Engineer: The target is a TetR/AcrR family transcriptional regulator from Lactobacillaceae: MNKFIQKEYATFVDDITTHHFKELEQLLEVYFDYFKNNPAVLSAIVSASIEGFALRKQSDYLLDFFKTRIKNQQPAPIEIAYYSGAIFASLLYWRENDYQYSAAELAEHLAEKIKNDLLQTGEKIF

The starting design is a 79-residue minibinder: MSKSSKSSSSSSYEAMIEALESAIDDLLEAFSSSSSSDDDDSRTDDVVSFAEALIESAKNNEENAKFAYHFFVSDDDDQ

Structure prediction before any mutation:
């Protein structure tokens, strides 16, 4: 029985289900609001073909959130890449669909998906 | 509401704008050195348009400046 994993898992579950899910949702809402309220920025990223640059910034942004909020347990780098890809693809889809949905709805949807995936992955690791 | 009416207390906000401008200059320089064909005029204009849009968003609203700085400029070494 791995006793250090029991403590880290309990903290991880509490962090995800009680406080950090809401903080992740808020982080994503700020992110989506910015690009919706300043659409020339994303349009210029697409026109200049610098989506790769923007995706790298997305990954750094998400990683910083986890490092500052979940001190003892961070998603593996592949999970950060996976979530960052999903978030950025959703932003591009949202732009292509004239920003249908509110930033809050999109943020809640994605934060819930990330939360559920992290909980499932944590059970496998722990 | 979003304008910088606090000119005497806006030094950190101006520092964020300067950091954004500096990072954008570095980005533009990187694109110039890697793209030097005739097609580059159109892409260079588009990258300049990105730079202008980013700075405009930051100058219109302090919350935009905070996000833009954190997202595009981040000087953290948390990688």
């Amino acid at each position: 029985m791995n006793k250090f994993i029991q403590k880290e898992y309990a903290t991880f579950v509490d962090d995800i289900t009680t406080h950090h899910f809401k903080e992740l949702e808020q982080l994503l809402e700020v992110y989506f609001d910015y690009f919706k309220n300043n659409p020339a920025v994303l349009s210029a990223i697409v026109s200049a073909s610098i989506e790769g640059f923007a995706l790298r910034k997305q990954s750094d942004y998400l990683l910083d959130f986890f490092k500052t909020r979940i001190k003892n347990q961070q998603p593996a780098p592949i999970e950060i890449a996976y979530y960052s890809g999903a978030i950025f693809a959703s932003l591009l889809y949202w732009r292509e669909n004239d920003y249908q949905y509110s930033a809050a709805e999109l943020a809640e949807h994605l934060a819930e998906k990330i939360k559920n995936d992290l909980l499932q992955t944590g059970e496998k690791i722990f | 509401m979003s304008k910088s009416s606090k000119s005497s207390s806006s030094s950190s906000y101006e520092a964020m704008i300067e950091a954004l401008e500096s990072a954008i200059d570095d980005l533009l320089e990187a694109f110039s050195s890697s793209s030097s064909s005739d097609d580059d005029d159109s892409r260079t204009d588009d990258v300049v348009s990105f730079a202008e849009a980013l700075i405009e968003s930051a100058k219109n609203n302090e919350e935009n400046a905070k996000f833009a700085y954190h997202f595009f400029v981040s000087d953290d070494d948390d990688q």

What is the site like?

Analyst: It is mostly helical. The target offers an aromatic cluster of Tyr31, Tyr34, Phe35 and Tyr61, beside a nonpolar stretch including Ala40, Val41, Ile45, Ile50 and Phe53. Every structure and binding outcome here is computed, not measured.

Engineer: Taking the best design so far as the template, should L27F, F31L, S49N and L54F bind worse?

Analyst: Yes, far worse, by prediction. Binder Phe27 still meets target Phe53, and binder Phe54 gains packing on target Tyr34 and Val41. But binder Leu31 no longer reaches target Ile50, and binder Phe72 loses target Phe35 and Ile45. Those nonpolar losses may outweigh the gain.

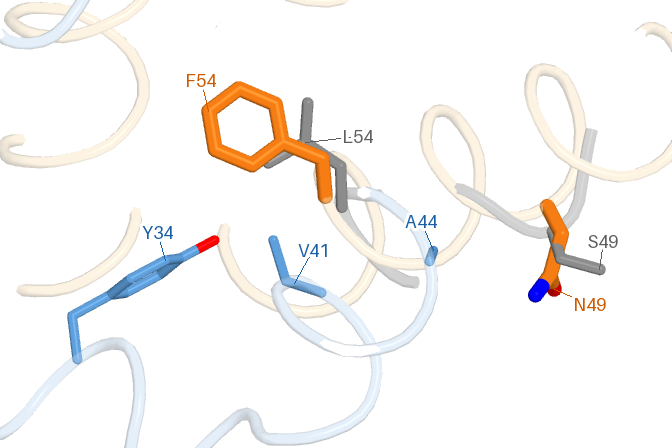
L54F and S49N near target Tyr34, Val41 and Ala44, with old side chains gray, new ones orange and target residues blue. Throughout, dashed lines are the polar contacts of just the one model drawn; the text follows the consensus of the predictions, so the two can differ.

Engineer: Claim: the L54W, H70I, D78Q variant beats the template. Agree?

Analyst: Disagree; predicted binding is far worse, with no reliable placement. Tryptophan may be too bulky where binder Leu54 grazes target Val41, and isoleucine cannot make binder His70's hydrogen bond to target Asp64.

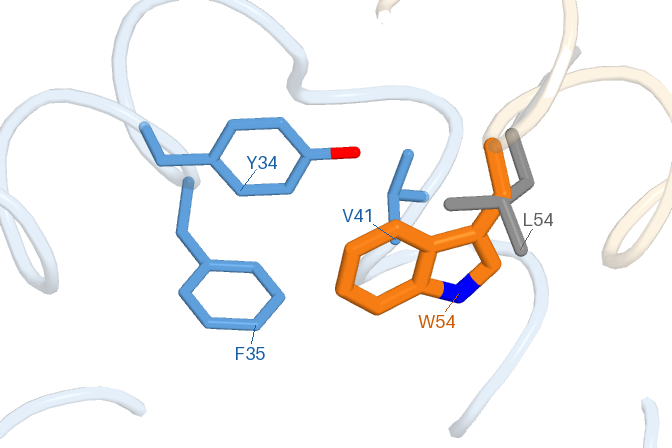
L54W beside target Tyr34, Phe35 and Val41.

Engineer: Would K6T, A53V, K66R and D78L make a stronger or weaker candidate?

Analyst: Neither; it is predicted to be equivalent, so the template stays. Binder Val53, on helix 2, covers target Ala40 and Val41 as alanine does. The other new residues make no lasting contact.

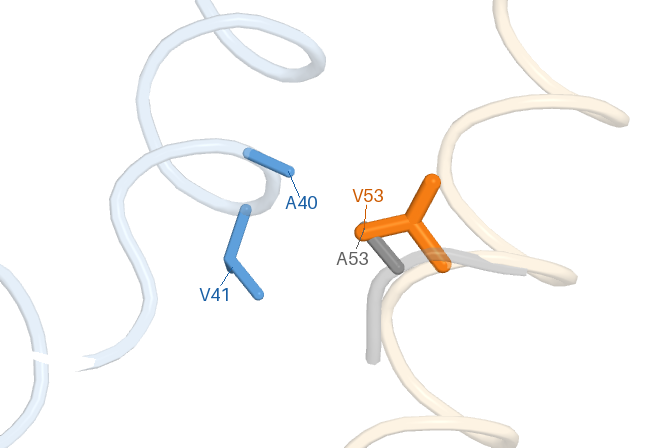
A53V beside target Ala40 and Val41.

Engineer: Is the R43Q, D46K, A53I, D78L variant a better binder?

Analyst: Yes, it is predicted to be better, and becomes the template. On helix 2, binder Gln43 keeps arginine's hydrogen bond to the backbone of target Ala48, and binder Lys46 packs on that alanine. Binder Ile53 offers target Ala40 and Val41 more nonpolar surface, which may help, though binder Ser57 loses its hydrogen bond to target Tyr34. No single substitution can take the credit.

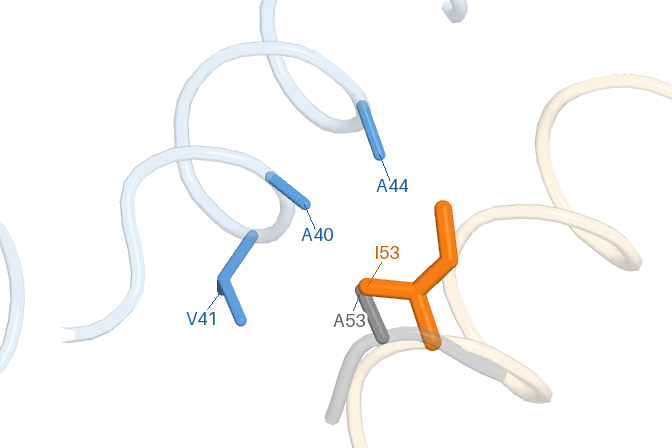
A53I beside target Ala40, Val41 and Ala44.

Engineer: Comment on whether L27A, F67I and D75Y favour binding.

Analyst: They strongly disfavour it in the prediction, and the complex becomes uncertain. Binder Phe67, on helix 3, lies against all four residues of the target's aromatic cluster, which isoleucine probably cannot span. Alanine also shortens binder Leu27's reach toward target Phe53.

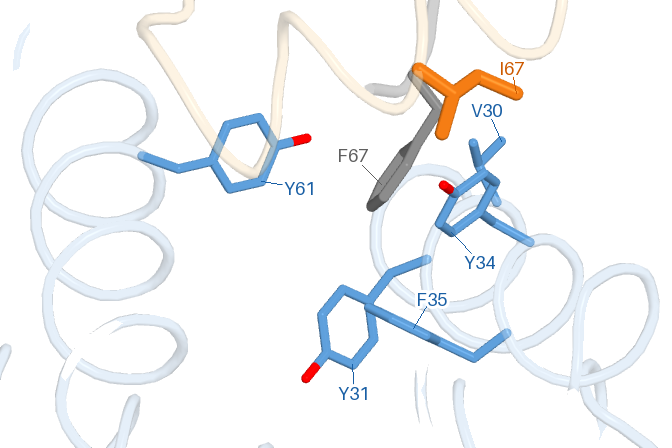
F67I among target Tyr31, Tyr34, Phe35 and Tyr61.

Engineer: Should Q43L, F67Y and F72M bind worse than the template?

Analyst: Yes, far worse is expected, with no dependable arrangement. Leucine cannot make binder Gln43's side-chain hydrogen bond, tyrosine may bury a hydroxyl in the cluster, and methionine removes binder Phe72's ring from target Ile45 and Phe53.

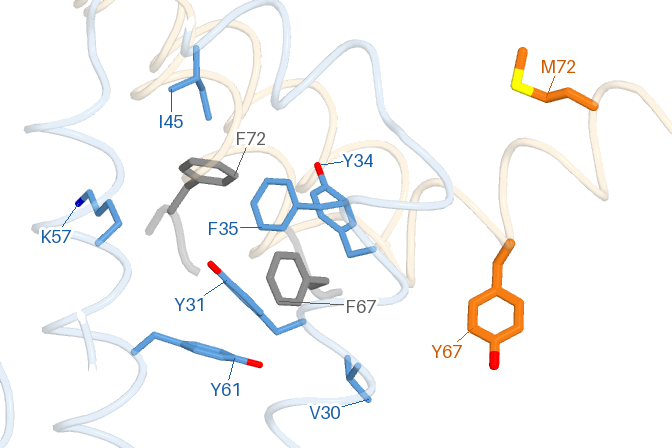
F67Y and F72M overlaid on the template's pose, near target Tyr34, Phe35 and Ile45.

Engineer: Claim: L27W, F31V, N64A and F71G improve binding. Agree?

Analyst: Disagree; the variant is modelled as far worse, its position unresolved. Glycine strips away binder Phe71's packing on target Tyr31, Phe35, Lys57, Gln58 and Tyr61, and may loosen helix 3. Alanine forfeits binder Asn64's hydrogen bond to target Asn38.

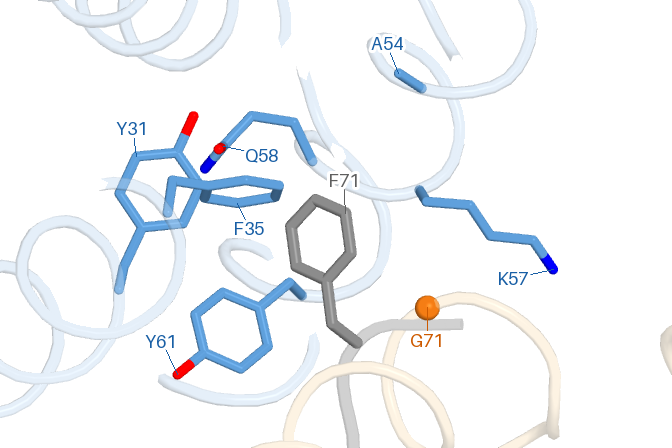
F71G overlaid on the template's pose, near target Tyr31, Phe35 and Tyr61.

Engineer: Stronger or weaker with F50W, L54M, H70R and F71M?

Analyst: Weaker, the prediction suggests. Binder Trp50 keeps phenylalanine's partners, target Ala44, Ile45, Ile50 and Phe53. Binder Met71, however, loses target Tyr31 and Tyr61, perhaps for want of a ring, and binder Phe72 loses its backbone hydrogen bond to target Lys57.

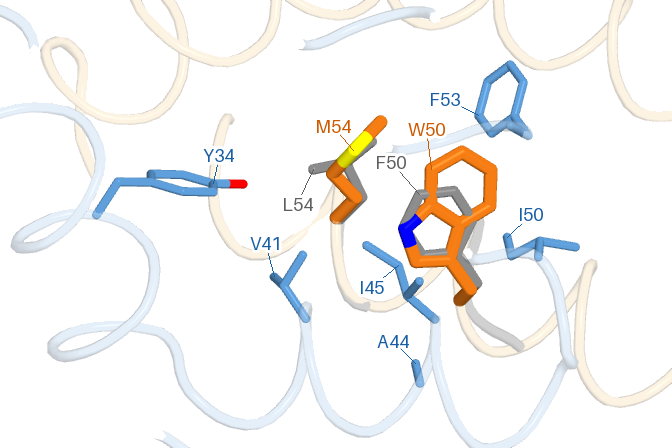
F50W and L54M near target Val41, Ile45, Ile50 and Phe53.

Engineer: Is the S57N, F67W, F71W, D75Y variant a better binder?

Analyst: No, it is predicted to be poorer. Binder Trp67 meets target Val30 and Tyr34 but leaves Tyr31, Phe35 and Tyr61. Binder Trp71 picks up target Leu27 and Tyr34 but leaves Phe35, Lys57 and Gln58. The larger rings seem to shift helix 3 out of its seat.

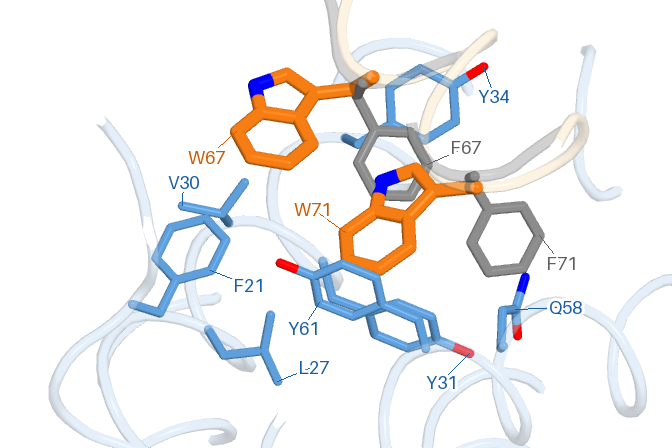
F71W and F67W near target Tyr31, Tyr34 and Tyr61, with the old binder overlaid on the new pose.

Engineer: Do F31Y, F67M and D75Y favour or disfavour binding?

Analyst: They disfavour predicted binding. Binder Tyr31 keeps target Ile50, and binder Tyr75 gains target Tyr61 and Asp64. But binder Met67 retains only Tyr34 of the target's cluster, while binder Phe71 loses target Phe35, Lys57 and Gln58. The two phenylalanines may seat each other.

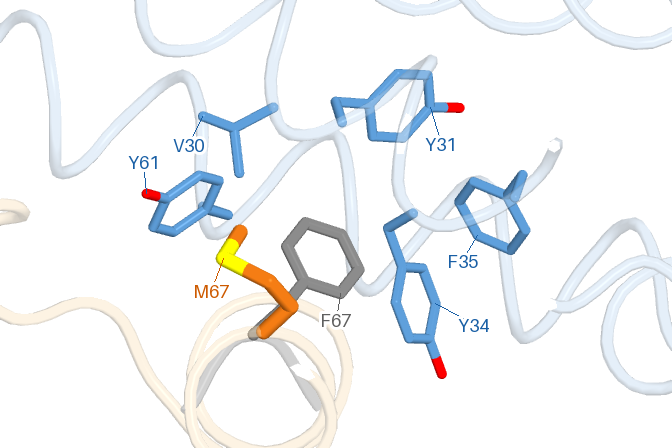
F67M among target Val30, Tyr31, Tyr34, Phe35 and Tyr61.

Engineer: Should F67D, A68L and F72Y bind worse?

Analyst: Yes, far worse by prediction, with no credible docking. Aspartate replaces binder Phe67's ring with a charge, probably costly to bury among the target's aromatics, though the other substitutions may contribute.

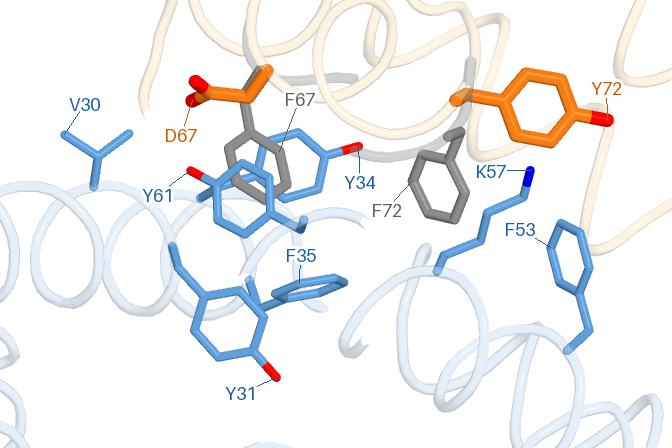
F72Y and F67D overlaid on the template's pose, near target Tyr34, Phe35 and Phe53.

Engineer: Claim: the L27M, I53F, F67D, D75S variant binds better. Agree?

Analyst: Disagree; it is computed to be far worse and finds no clear placement. The aspartate again faces the target's cluster, so whether a ring at binder position 53 crowds target Ala40 and Val41 stays open.

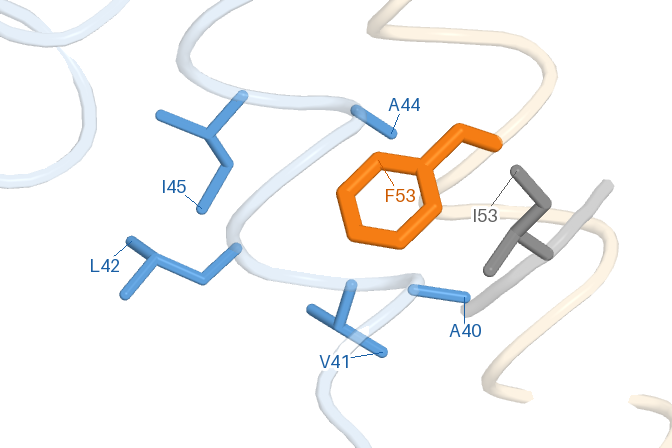
I53F overlaid on the template's pose, near target Ala40 and Val41.

Engineer: Would L27M, Q43E, L54I and N64L be stronger or weaker?

Analyst: Much weaker, by prediction, with the pose in doubt. Both of the binder's amide hydrogen bonds are at risk: Leu64 cannot bond to target Asn38, and Glu43 cannot donate to a backbone carbonyl, if that is what target Ala48 offers.

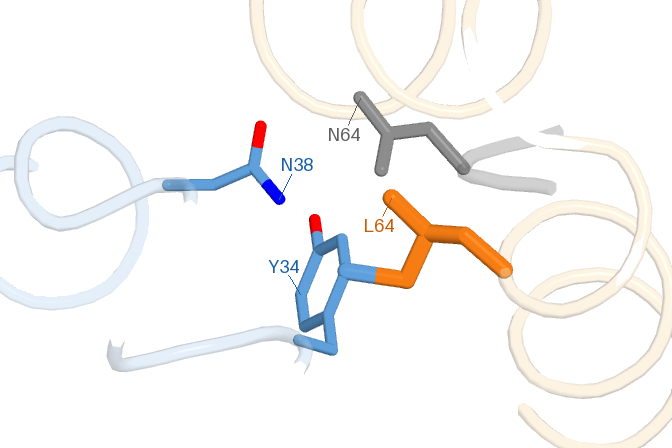
N64L beside target Tyr34 and Asn38.

Engineer: Is the Q43V, F50M, S57Y variant a better binder?

Analyst: No, it is expected to be far poorer, with no settled complex. Valine gives up the hydrogen bond to target Ala48, and flexible methionine may fill binder Phe50's nonpolar patch less well. Tyrosine adds bulk where binder Ser57 just brushes the target.

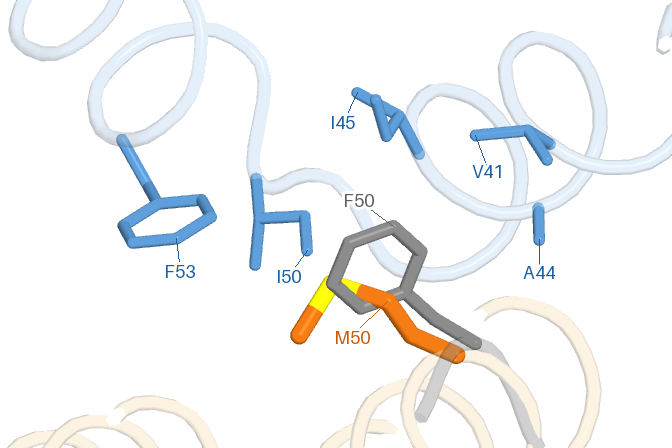
F50M overlaid on the template's pose, near target Ile45, Ile50 and Phe53.

Engineer: Comment on Q43Y, F50M and F71H.

Analyst: They strongly disfavour modelled binding, leaving the placement uncertain. Binder Gln43 and Phe50 are again replaced together, so their effects cannot be separated. Histidine keeps a ring at binder position 71, but a smaller, more polar one that may suit the target's aromatics less.

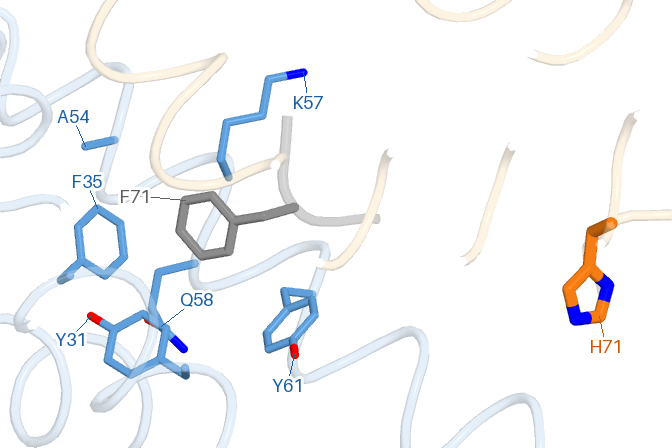
F71H overlaid on the template's pose, near target Tyr31, Phe35 and Tyr61.

Engineer: Should Y13H, M16Y and Y69A bind worse?

Analyst: No, they are predicted to bind better, and this variant becomes the template. These binder positions, on helices 1 and 3, make no persistent target contact before or after, so contacts do not explain the gain. An effect on the binder's own fold is possible.

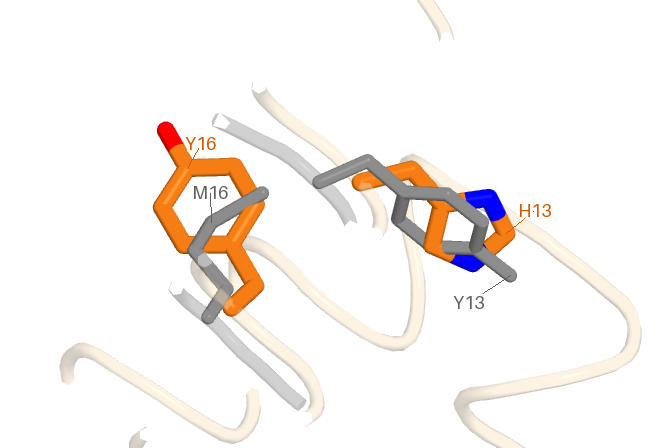
Y13H and M16Y, with no target residue close enough to draw.

Engineer: Claim: F50W, I53Y, F67V and H70F improve on the template. Agree?

Analyst: Disagree; predicted binding is far worse, without a trustworthy pose. Binder Trp50 has docked in an earlier variant, so suspicion falls more on binder Val67, small for the target's cluster, or binder Tyr53, bulky against target Ala40 and Val41.

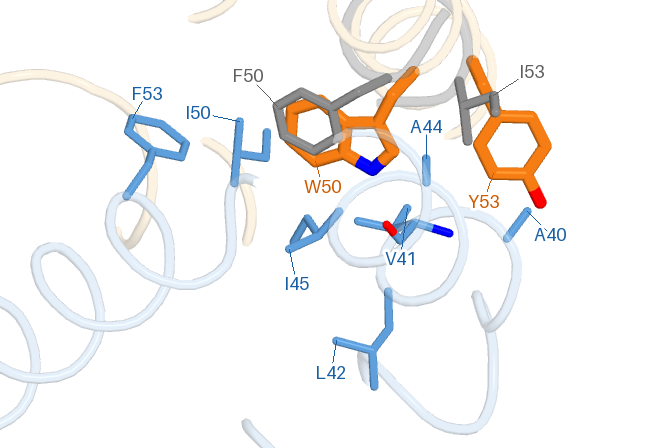
F50W and I53Y overlaid on the template's pose, near target Ala40, Val41 and Ile45.

Engineer: Stronger or weaker with A15R, A68L and D75P?

Analyst: Weaker, in the prediction. Proline removes binder Asp75's like-charge pairing with target Asp64, and binder Leu68 packs on target Tyr34. Yet the binder's Phe50, Phe67 and Phe72 lose target Phe53, Tyr61 and Ile45 respectively, suggesting that gains at the edge come at the centre's expense.

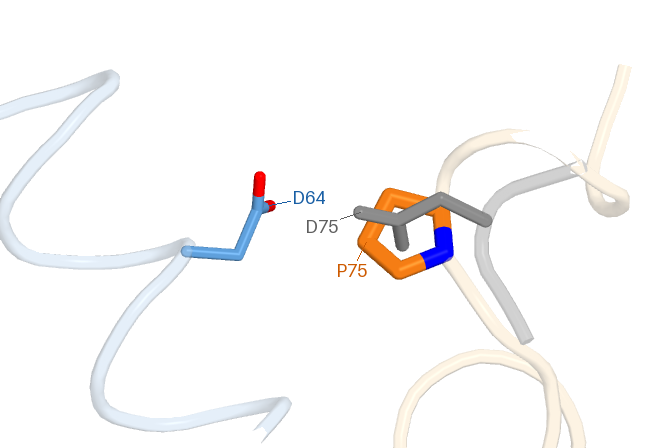
D75P beside target Asp64.

Engineer: Which design is best overall?

Analyst: The one carrying R43Q, D46K, A53I and D78L, plus Y13H, M16Y and Y69A. It has a confident modelled interface and is predicted to bind better than the start: MSKSSKSSSSSSHEAYIEALESAIDDLLEAFSSSSSSDDDDSQTDKVVSFAEILIESAKNNEENAKFAAHFFVSDDDLQ

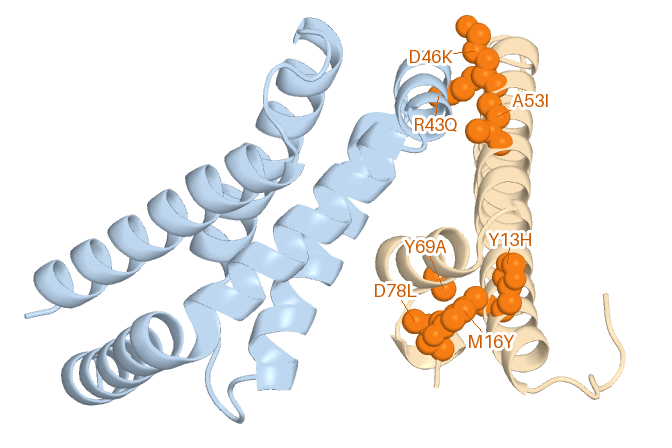
The final complex, target pale blue and binder pale orange, with side chains that differ from the start as orange spheres.

Engineer: What does this target want from a binder?

Analyst: The predictions favour phenylalanines at binder positions 67 and 71 against the target's aromatic cluster, and at 50 and 72 against target Ile45 and Phe53. Around them, they favour binder Leu27 on target Phe53, an aliphatic residue such as isoleucine at binder position 53, and binder Gln43 and Asn64 hydrogen bonding to target Ala48 and Asn38.

They argue against resizing those four rings or making them polar, placing aromatics at binder positions 53 or 54, and trading central packing for peripheral contacts. Since the substitutions always come in groups, each single-position preference remains an inference.